Mutating a nanobody against an LprI family protein

The target was a lysozyme inhibitor LprI family protein from Psychrobacter, or possibly one domain of it.

Target sequence: MNNKKWLIGIGVTLGIMMNNVSAQNSEYCDREKYDTASLKQCGMKDLKMEKEKLDQVYKKLMSTLDSENKKLLKISQLAWVDFSKKDCVFQTDWETGTMGPLMSISCETGVTEDRRKSLEDRLTFELEYN

Starting nanobody, numbered sequentially along the chain: EVQLVESGGGLVQPGGSLRLSCAASGRTSRIFAIGWFRQAPGQEREFVALILWHFGYIDYSDSAKGRFTISRDNAKNTVYLQMNSLKPEDTGVYFCAAGLVGDKEYTYWGQGTQVTVSS

Backbone model:
Amino acid sequence: MNNKKWLIGIGVTLGIMMNNVSAQNSEYCDREKYDTASLKQCGMKDLKMEKEKLDQVYKKLMSTLDSENKKLLKISQLAWVDFSKKDCVFQTDWETGTMGPLMSISCETGVTEDRRKSLEDRLTFELEYN
Amino acid sequence: EVQLVESGGGLVQPGGSLRLSCAASGRTSRIFAIGWFRQAPGQEREFVALILWHFGYIDYSDSAKGRFTISRDNAKNTVYLQMNSLKPEDTGVYFCAAGLVGDKEYTYWGQGTQVTVSS
Repeated sequence: MNNKKWLIGIGVTLGIMMNNVSAQNSEYCDREKYDTASLKQCGMKDLKMEKEKLDQVYKKLMSTLDSENKKLLKISQLAWVDFSKKDCVFQTDWETGTMGPLMSISCETGVTEDRRKSLEDRLTFELEYN
Repeated sequence: EVQLVESGGGLVQPGGSLRLSCAASGRTSRIFAIGWFRQAPGQEREFVALILWHFGYIDYSDSAKGRFTISRDNAKNTVYLQMNSLKPEDTGVYFCAAGLVGDKEYTYWGQGTQVTVSS
């Protein structure tokens, strides 16, 4: 409890954004703007990219597995998708202000990075021992 | 759990520069923000700068603006504080701290690195 700047500093400078977002969609996020909508738009683009990286690793790993392990991976991945979304809501639900959406995006990005690295580790194992 | 290790402190003359490093390890994917703080003898710890881990948003204290620059090396999980035009009042122990998603405050702290600005 040594400092409160984290809450104060982040909340004060985030502004309105409605007109700026209408001209640029999530594919073209403006990283030089620090209003809440611009941060959210860029964060959502980065999350999408991380999910695409995970999907690529998942497909490659799937191609190395026998039929039984393909079924197990598919079941595991579906469960992971559902859990990660729900857990990130639970972990960030206490923050009801403008930081809530940013914390949620950061949560999903982090758990997606972790899942991708976990599948990459298994893929490395499969490629070394096949 | 996250571990933070500061480095780069030292003795420097007024007007000089130092670059502090904060190396993060462990479950770094859970980090929401990294902040730099400093504590002079007999004083409370004070905010210097922060960076949002996944967003790159940066904020500074009034005393740091224009002289200090915070940045992150994406490949190394390392946050830097470039300190220019140092003054004797910048003397203190500098800490980096991590706030994770779901935390209400900075919960992980490094051990600190001493910065001394004197002739």

All structures and outcomes here came from model predictions, and none was measured in an experiment.

Step 1 made L100I and G102S in the nanobody's CDR3. L100 had no consistent contact with the target, while G102 formed a backbone hydrogen bond to target W94. Predicted binding was essentially unchanged, so the starting sequence remained the working design. In a shifted pose, I100 grazed target I8, S102 lay against target Q91, and the bond to W94 passed to the nanobody's V101. The loop seemingly traded one grip for a similar one.

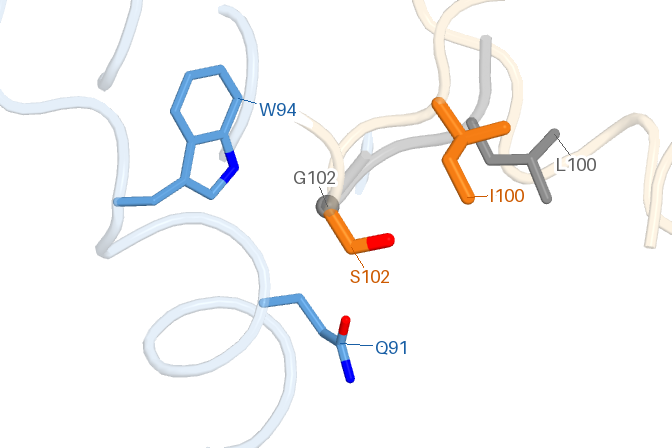
G102S and L100I with target Q91 and W94, with old side chains in gray, new ones in orange and target residues in blue. The close-ups each come from a single predicted structure, whose polar contacts are dashed; the text counts only contacts that most of the models share.

Step 2 combined F55L in CDR2 with L100N and K104R in CDR3. F55 sat against target L39, G43, L102 and I105, L100 was free, and K104 leaned on target W94 while its backbone bonded to target W6. The predicted effect was neutral, and the mutations were dropped. L55 reached only target L102, N100 brushed W6, and R104 kept only W94. These thinner contacts hinted that position 55 could do without an aromatic ring.

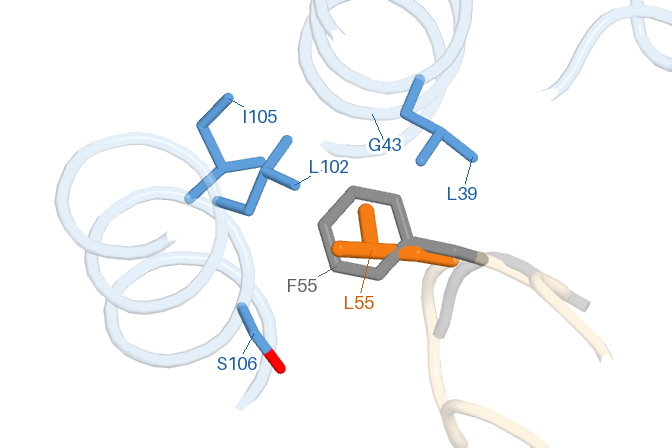
F55L with target L39, G43, L102, I105 and S106.

Step 3 tried G56P in CDR2 with G99R and K104R in CDR3. G56 had only grazed target Y34 and G99 target W6, while K104 held W6 and W94. Predicted binding was improved, and this became the working design. The pose moved, giving up several contacts with target W6 and I10. P56 settled against target Y34 and L39, R99 lightly touched target W94, E95 and M103, and R104 rested on W94. Proline may have stiffened CDR2 while adding a nonpolar surface, though no mutation could be credited alone.

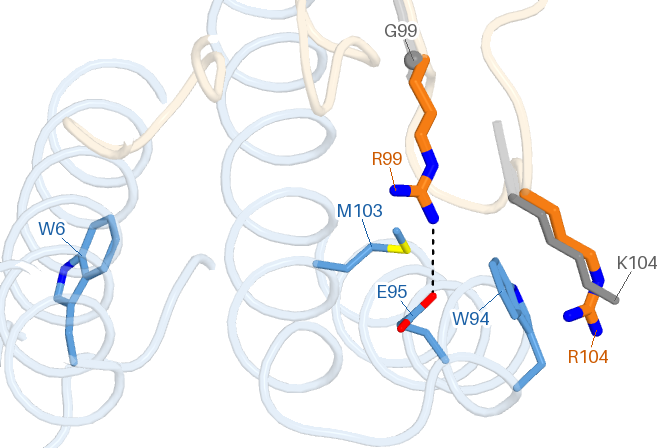
K104R and G99R with target W6, W94, E95 and M103.

Step 4 paired L52V and F55W in CDR2. L52 lay against target M99, and F55 occupied the largely hydrophobic patch of target L39, G43, L102 and I105. The variant was expected to be a far weaker binder and was discarded. It could not be placed reliably on the target. Tryptophan may have been too large for the patch, or valine too short to do the leucine's job.

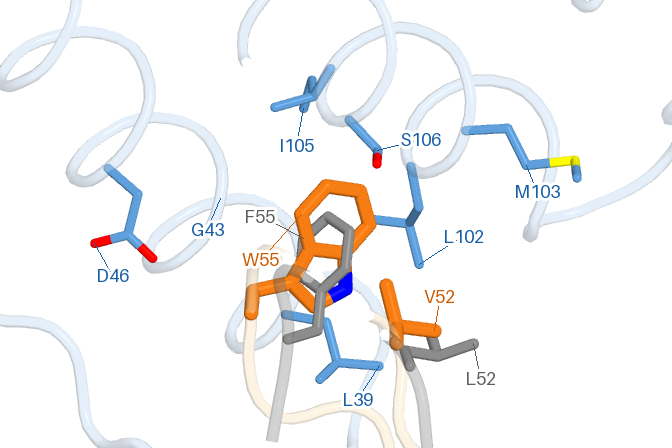
F55W and L52V with target L39, G43, D46, L102, M103, I105 and S106.

Step 5 introduced F32L in CDR1, F55Y in CDR2 and G102D in CDR3. F32 covered target M99, L102, M103 and S106, F55 sat in its patch, and G102 bonded to target W94. The combination was computed to be highly unfavorable and was not kept. No dependable pose emerged. Losing the ring at 32, pushing a hydroxyl toward nonpolar residues at 55 and adding a charge at 102 were all plausible costs.

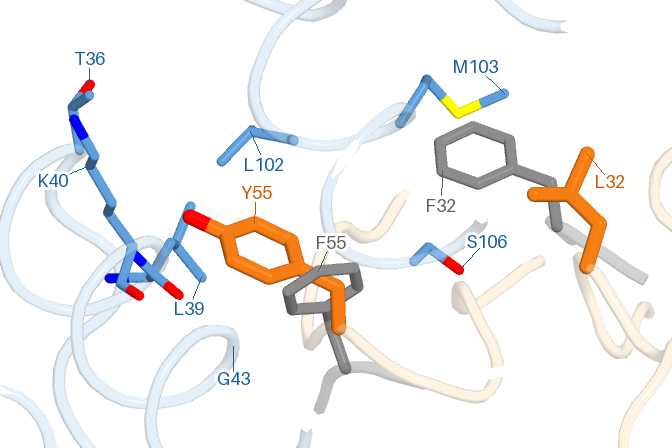
F55Y and F32L with target T36, L39, K40, G43, L102, M103 and S106.

In step 6 the mutations were F32H and L52F, at two residues that shared target M99, with F32 also touching target L102, M103 and S106. Predicted binding was sharply reduced, leaving the working design as it was. The binding mode was again uncertain. A polar histidine probably suited the methionines and leucine poorly, and phenylalanine may have been the wrong shape at 52.

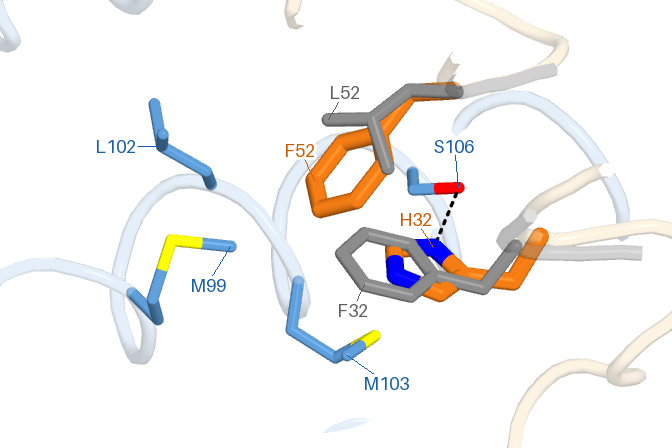
F32H and L52F with target M99, L102, M103 and S106.

Step 7 made Y57I in CDR2 and G102K in CDR3. Y57 rested on target L39 and M99, and G102 supplied the backbone bond to target W94. The pair was expected to reduce affinity and was set aside. I57 touched target Y34 and L39, K102 kept the bond and added target Q91, and the nanobody's R30 gained a salt bridge to target D114. Apart from the loss of M99, the contacts offered little explanation.

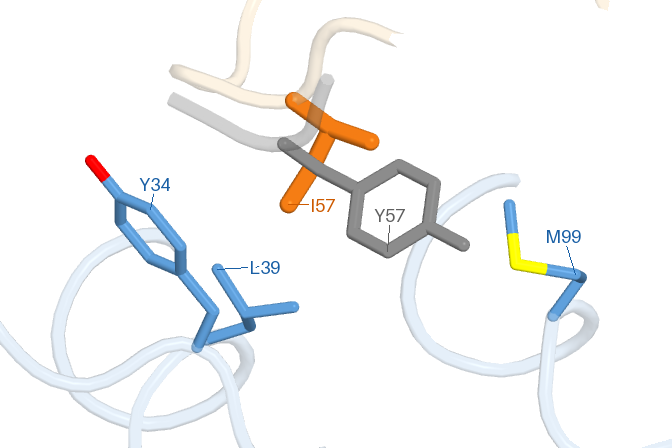
Y57I with target Y34, L39 and M99.

Step 8 tested F32Y and G102A, at the ring spanning target M99, L102, M103 and S106 and the glycine bonded to target W94. The predicted effect was negative, and neither was retained. Y32 held only M103 and S106, while A102 touched target Q91 and lost the bond. The salt bridge from nanobody R30 to target D114 reappeared without making up the difference. Since serine at 102 had given up the same bond in a neutral step, the added hydroxyl at 32 was a reasonable suspect.

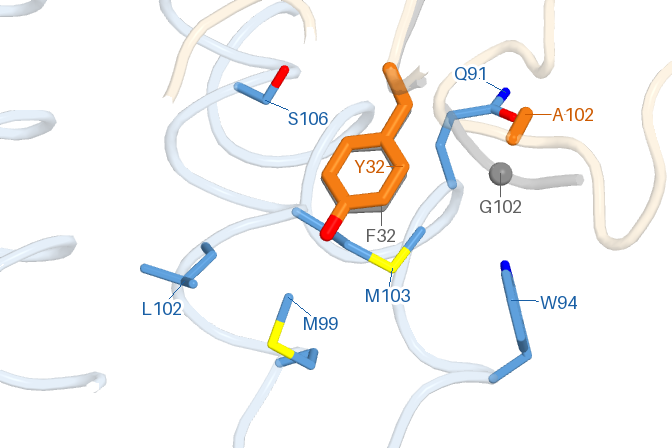
F32Y and G102A with target Q91, W94, M99, L102, M103 and S106.

Step 9 changed two CDR2 neighbors, H54Y and F55I. H54 touched target S106 and T109 and hydrogen bonded to S106, while F55 contacted target L39, G43, L102 and I105. The pair was expected to enhance affinity and was carried into the working design. Y54 stretched along the target helix over S106, T109 and G110 to hydrogen bond with E113, and I55 kept L39, L102 and I105. The nanobody's P56 left L39 for target R31 and C42, its I58 gained a backbone bond to target Y34, and its F32 let go of L102. Tyrosine's longer reach and isoleucine's compact shape probably seated the loop better, although their contributions were not separated.

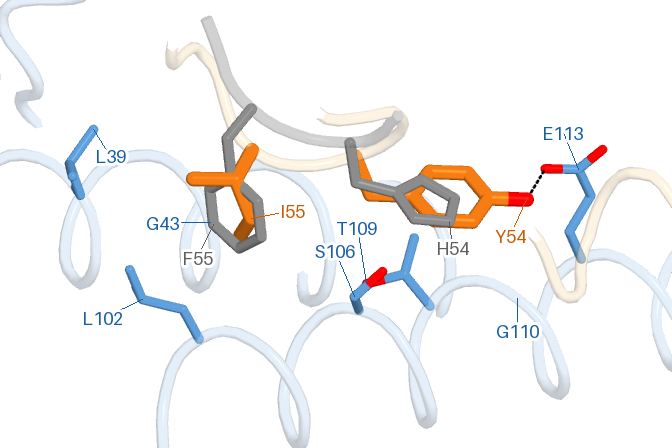
H54Y and F55I with target L39, G43, L102, S106, T109, G110 and E113.

Step 10 brought in S29R in CDR1 and R104H in CDR3. S29 sat against target G110 and hydrogen bonded to target D114, and R104 lay on target W94. Predicted binding was greatly reduced, so the mutations went no further. R29 formed salt bridges with target E113 and D114 but also came close to the positive target K117. H104 still touched W94, and the nanobody's V101 lost target S106. Repulsion or crowding may have outweighed the salt bridges, and histidine may have been a poor substitute for arginine against the tryptophan ring.

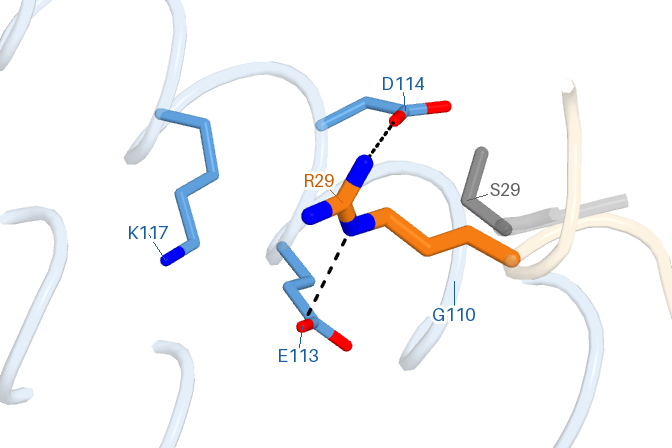
S29R with target G110, E113, D114 and K117.

Step 11 involved F32M and R104W. F32 now contacted target M99, M103 and S106, and R104 contacted target W94. This design was expected to be a much weaker binder and was rejected. M32 retained only M103, and W104 hardly met W94. The nanobody's V101 slipped from M103 and S106 to target Q91, and its I58 lost the bond to target Y34. A flexible methionine likely could not replace a flat ring, and the second tryptophan evidently found no good way to stack.

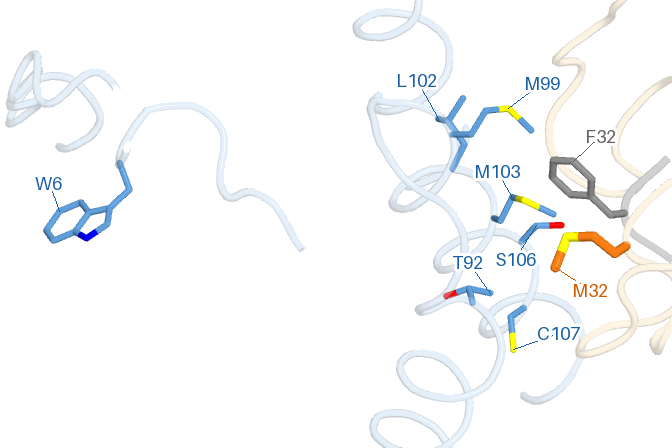
F32M with target W6, T92, M99, L102, M103, S106 and C107.

Step 12 combined Y54T and Y57W in CDR2 with V101S in CDR3. Y54 ran from target S106 to E113, Y57 lay on target Y34 and L39, and V101 touched target M103, S106 and C107. The predicted effect was strongly negative, and the working design stood. No convincing complex was obtained. Threonine was presumably too short to reach E113, while serine removed nonpolar surface and tryptophan added bulk.

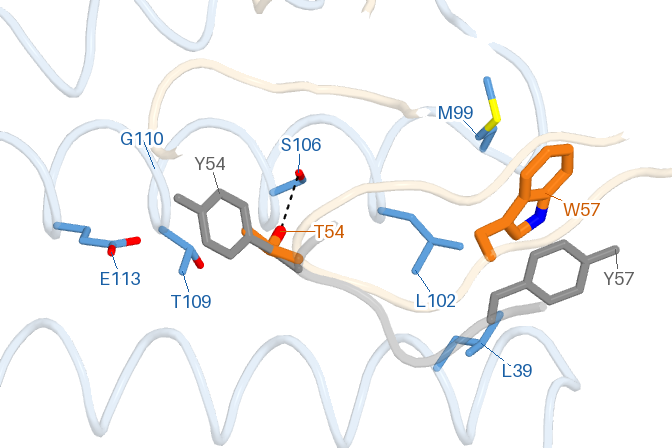
Y54T and Y57W with target L39, M99, L102, S106, T109, G110 and E113.

Step 13 made Y57V and R104I, replacing the tyrosine on target Y34 and L39 and the arginine on target W94. The change was computed to be very unfavorable and was abandoned. In an altered pose, V57 kept only L39, nanobody P56 lost target R31, and nanobody I58 lost its bond to Y34. I104 still touched W94, and nanobody R99 gained a salt bridge to target E95. The tyrosine may have helped position the surrounding loop.

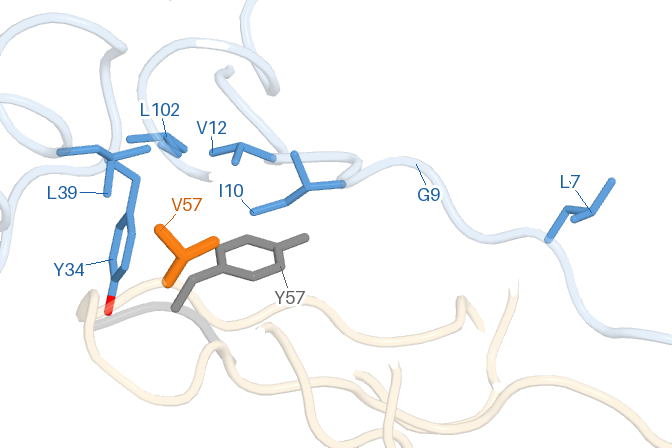
Y57V with target L7, G9, I10, V12, Y34, L39 and L102.

Step 14 tried R30S in CDR1 with L52F and D59P in CDR2. R30 only skimmed target C107 and V111, L52 skimmed target M99, and D59 had no lasting contact. The trio was expected to reduce affinity severely and was not adopted. Its pose was unreliable, and the sparse original contacts did not say why. Proline at 59 or a ring at 52 might have distorted CDR2 itself.

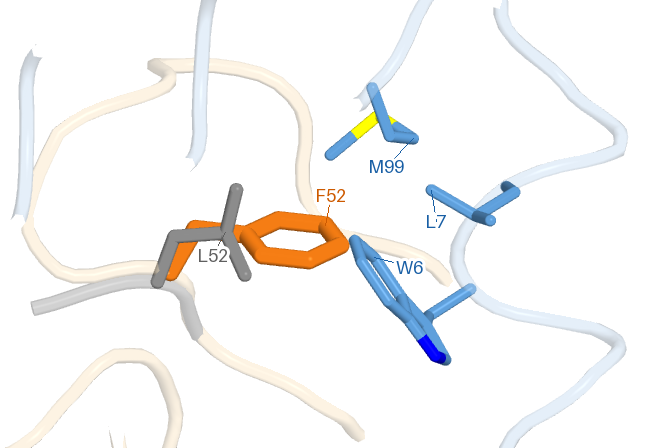
L52F, with the variant laid onto the earlier design's pose, beside target W6, L7 and M99.

Step 15 introduced S29E in CDR1, L50Y in CDR2 and R99L in CDR3. S29 touched target G110 and bonded to target D114, L50 made no regular contact, and R99 brushed target W94 and M103. Predicted binding was heavily reduced, and all three were dropped. E29 made a salt bridge with target K117 but sat near the negative D114, mirroring the conflict seen with arginine. Neither Y50 nor L99 engaged the target, the pose shifted, and nanobody F32 lost target M99 and S106. This mix of target charges seemed to suit a small neutral residue.

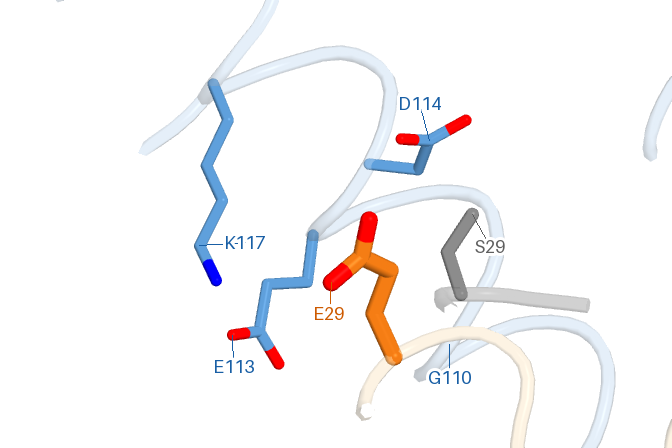
S29E with target G110, E113, D114 and K117.

Step 16 made Y54P and Y57R in CDR2 and Y106K in CDR3. Y54 contacted target S106, T109, G110 and E113, Y57 contacted target Y34 and L39, and Y106 had no stable partner. The variant was expected to be a far weaker binder and was passed over. Its placement was uncertain. Proline could not offer tyrosine's reach or hydroxyl, and arginine probably put a charge on a mostly nonpolar surface.

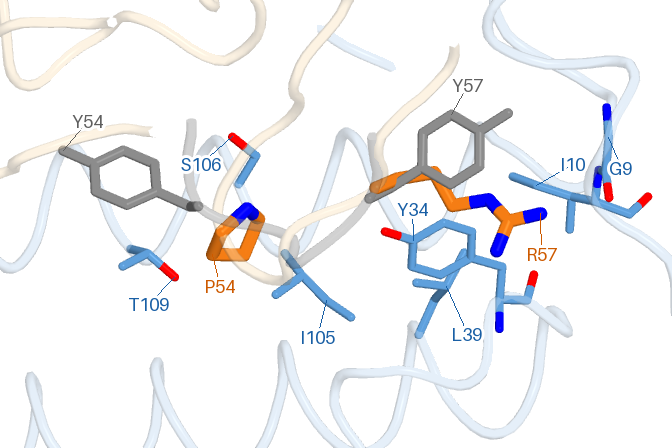
Y57R and Y54P, with the variant laid onto the earlier design's pose, beside target G9, I10, Y34, L39, I105, S106 and T109.

Step 17 paired P56S and Y57V in CDR2. P56 rested on target R31 and C42, and Y57 on target Y34 and L39. The predicted effect was large and negative, so the working design was kept. The pose changed, with S56 holding only R31 and V57 touching R31, Y34, L39 and C42. The nanobody's I55 gained target G43 and a backbone bond to R31 but lost target I105. The rearranged loop perhaps missed the proline's rigidity or the tyrosine's broad face.

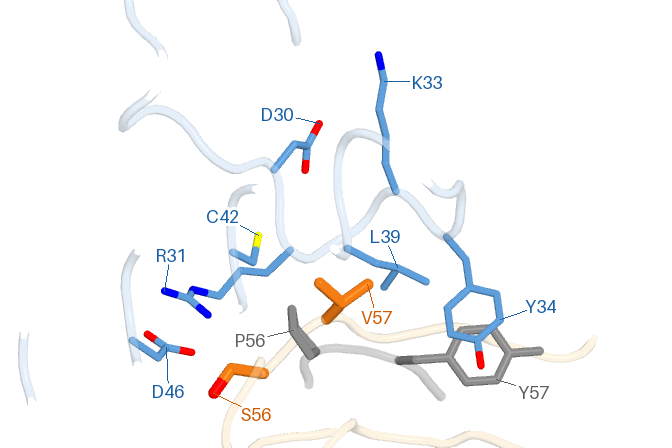
Y57V and P56S with target D30, R31, K33, Y34, L39, C42 and D46.

The best design overall came from step 9 and carried H54Y, F55I, G56P, G99R and K104R. Its interface was modelled with confidence, and it was expected to be a far stronger binder than the starting nanobody.

Final sequence: EVQLVESGGGLVQPGGSLRLSCAASGRTSRIFAIGWFRQAPGQEREFVALILWYIPYIDYSDSAKGRFTISRDNAKNTVYLQMNSLKPEDTGVYFCAARLVGDREYTYWGQGTQVTVSS

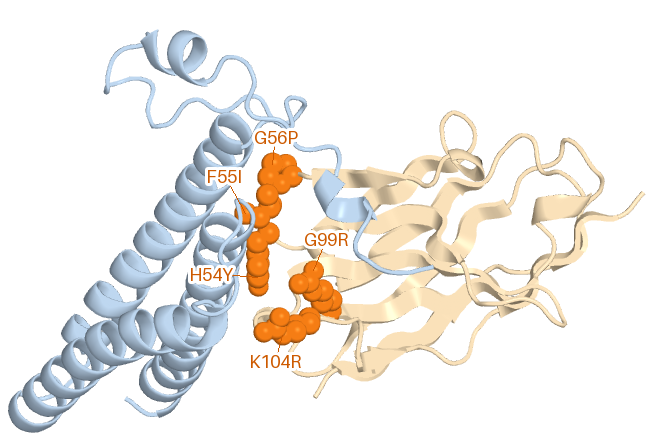
The whole final complex, with the target in pale blue, the nanobody in pale orange and the side chains that differ from the start as orange spheres.

For this target, the predictions favored a CDR2 with tyrosine at 54 reaching along the helix to target E113, a compact aliphatic residue at 55 against target L39, L102 and I105, proline at 56 by target R31 and C42, and tyrosine at 57 on target Y34 and L39, supported by the backbone bond from 58 to Y34. In CDR1, they favored a small neutral hydrogen bonder at 29 for target D114 and phenylalanine at 32 on target M99, M103 and S106. In CDR3, they favored valine at 101 against target M103, S106 and C107, with glycine at 102 and arginine at 104 holding target W94.

The predictions argued against either charge at 29, rings larger than phenylalanine at 55, and replacing L52, F32, Y57 or R104. Because mutations always came in groups, these were patterns across variants rather than isolated effects. Extra salt bridges appeared in several designs with reduced predicted binding, suggesting that a well-seated nonpolar core mattered more than added charge pairs.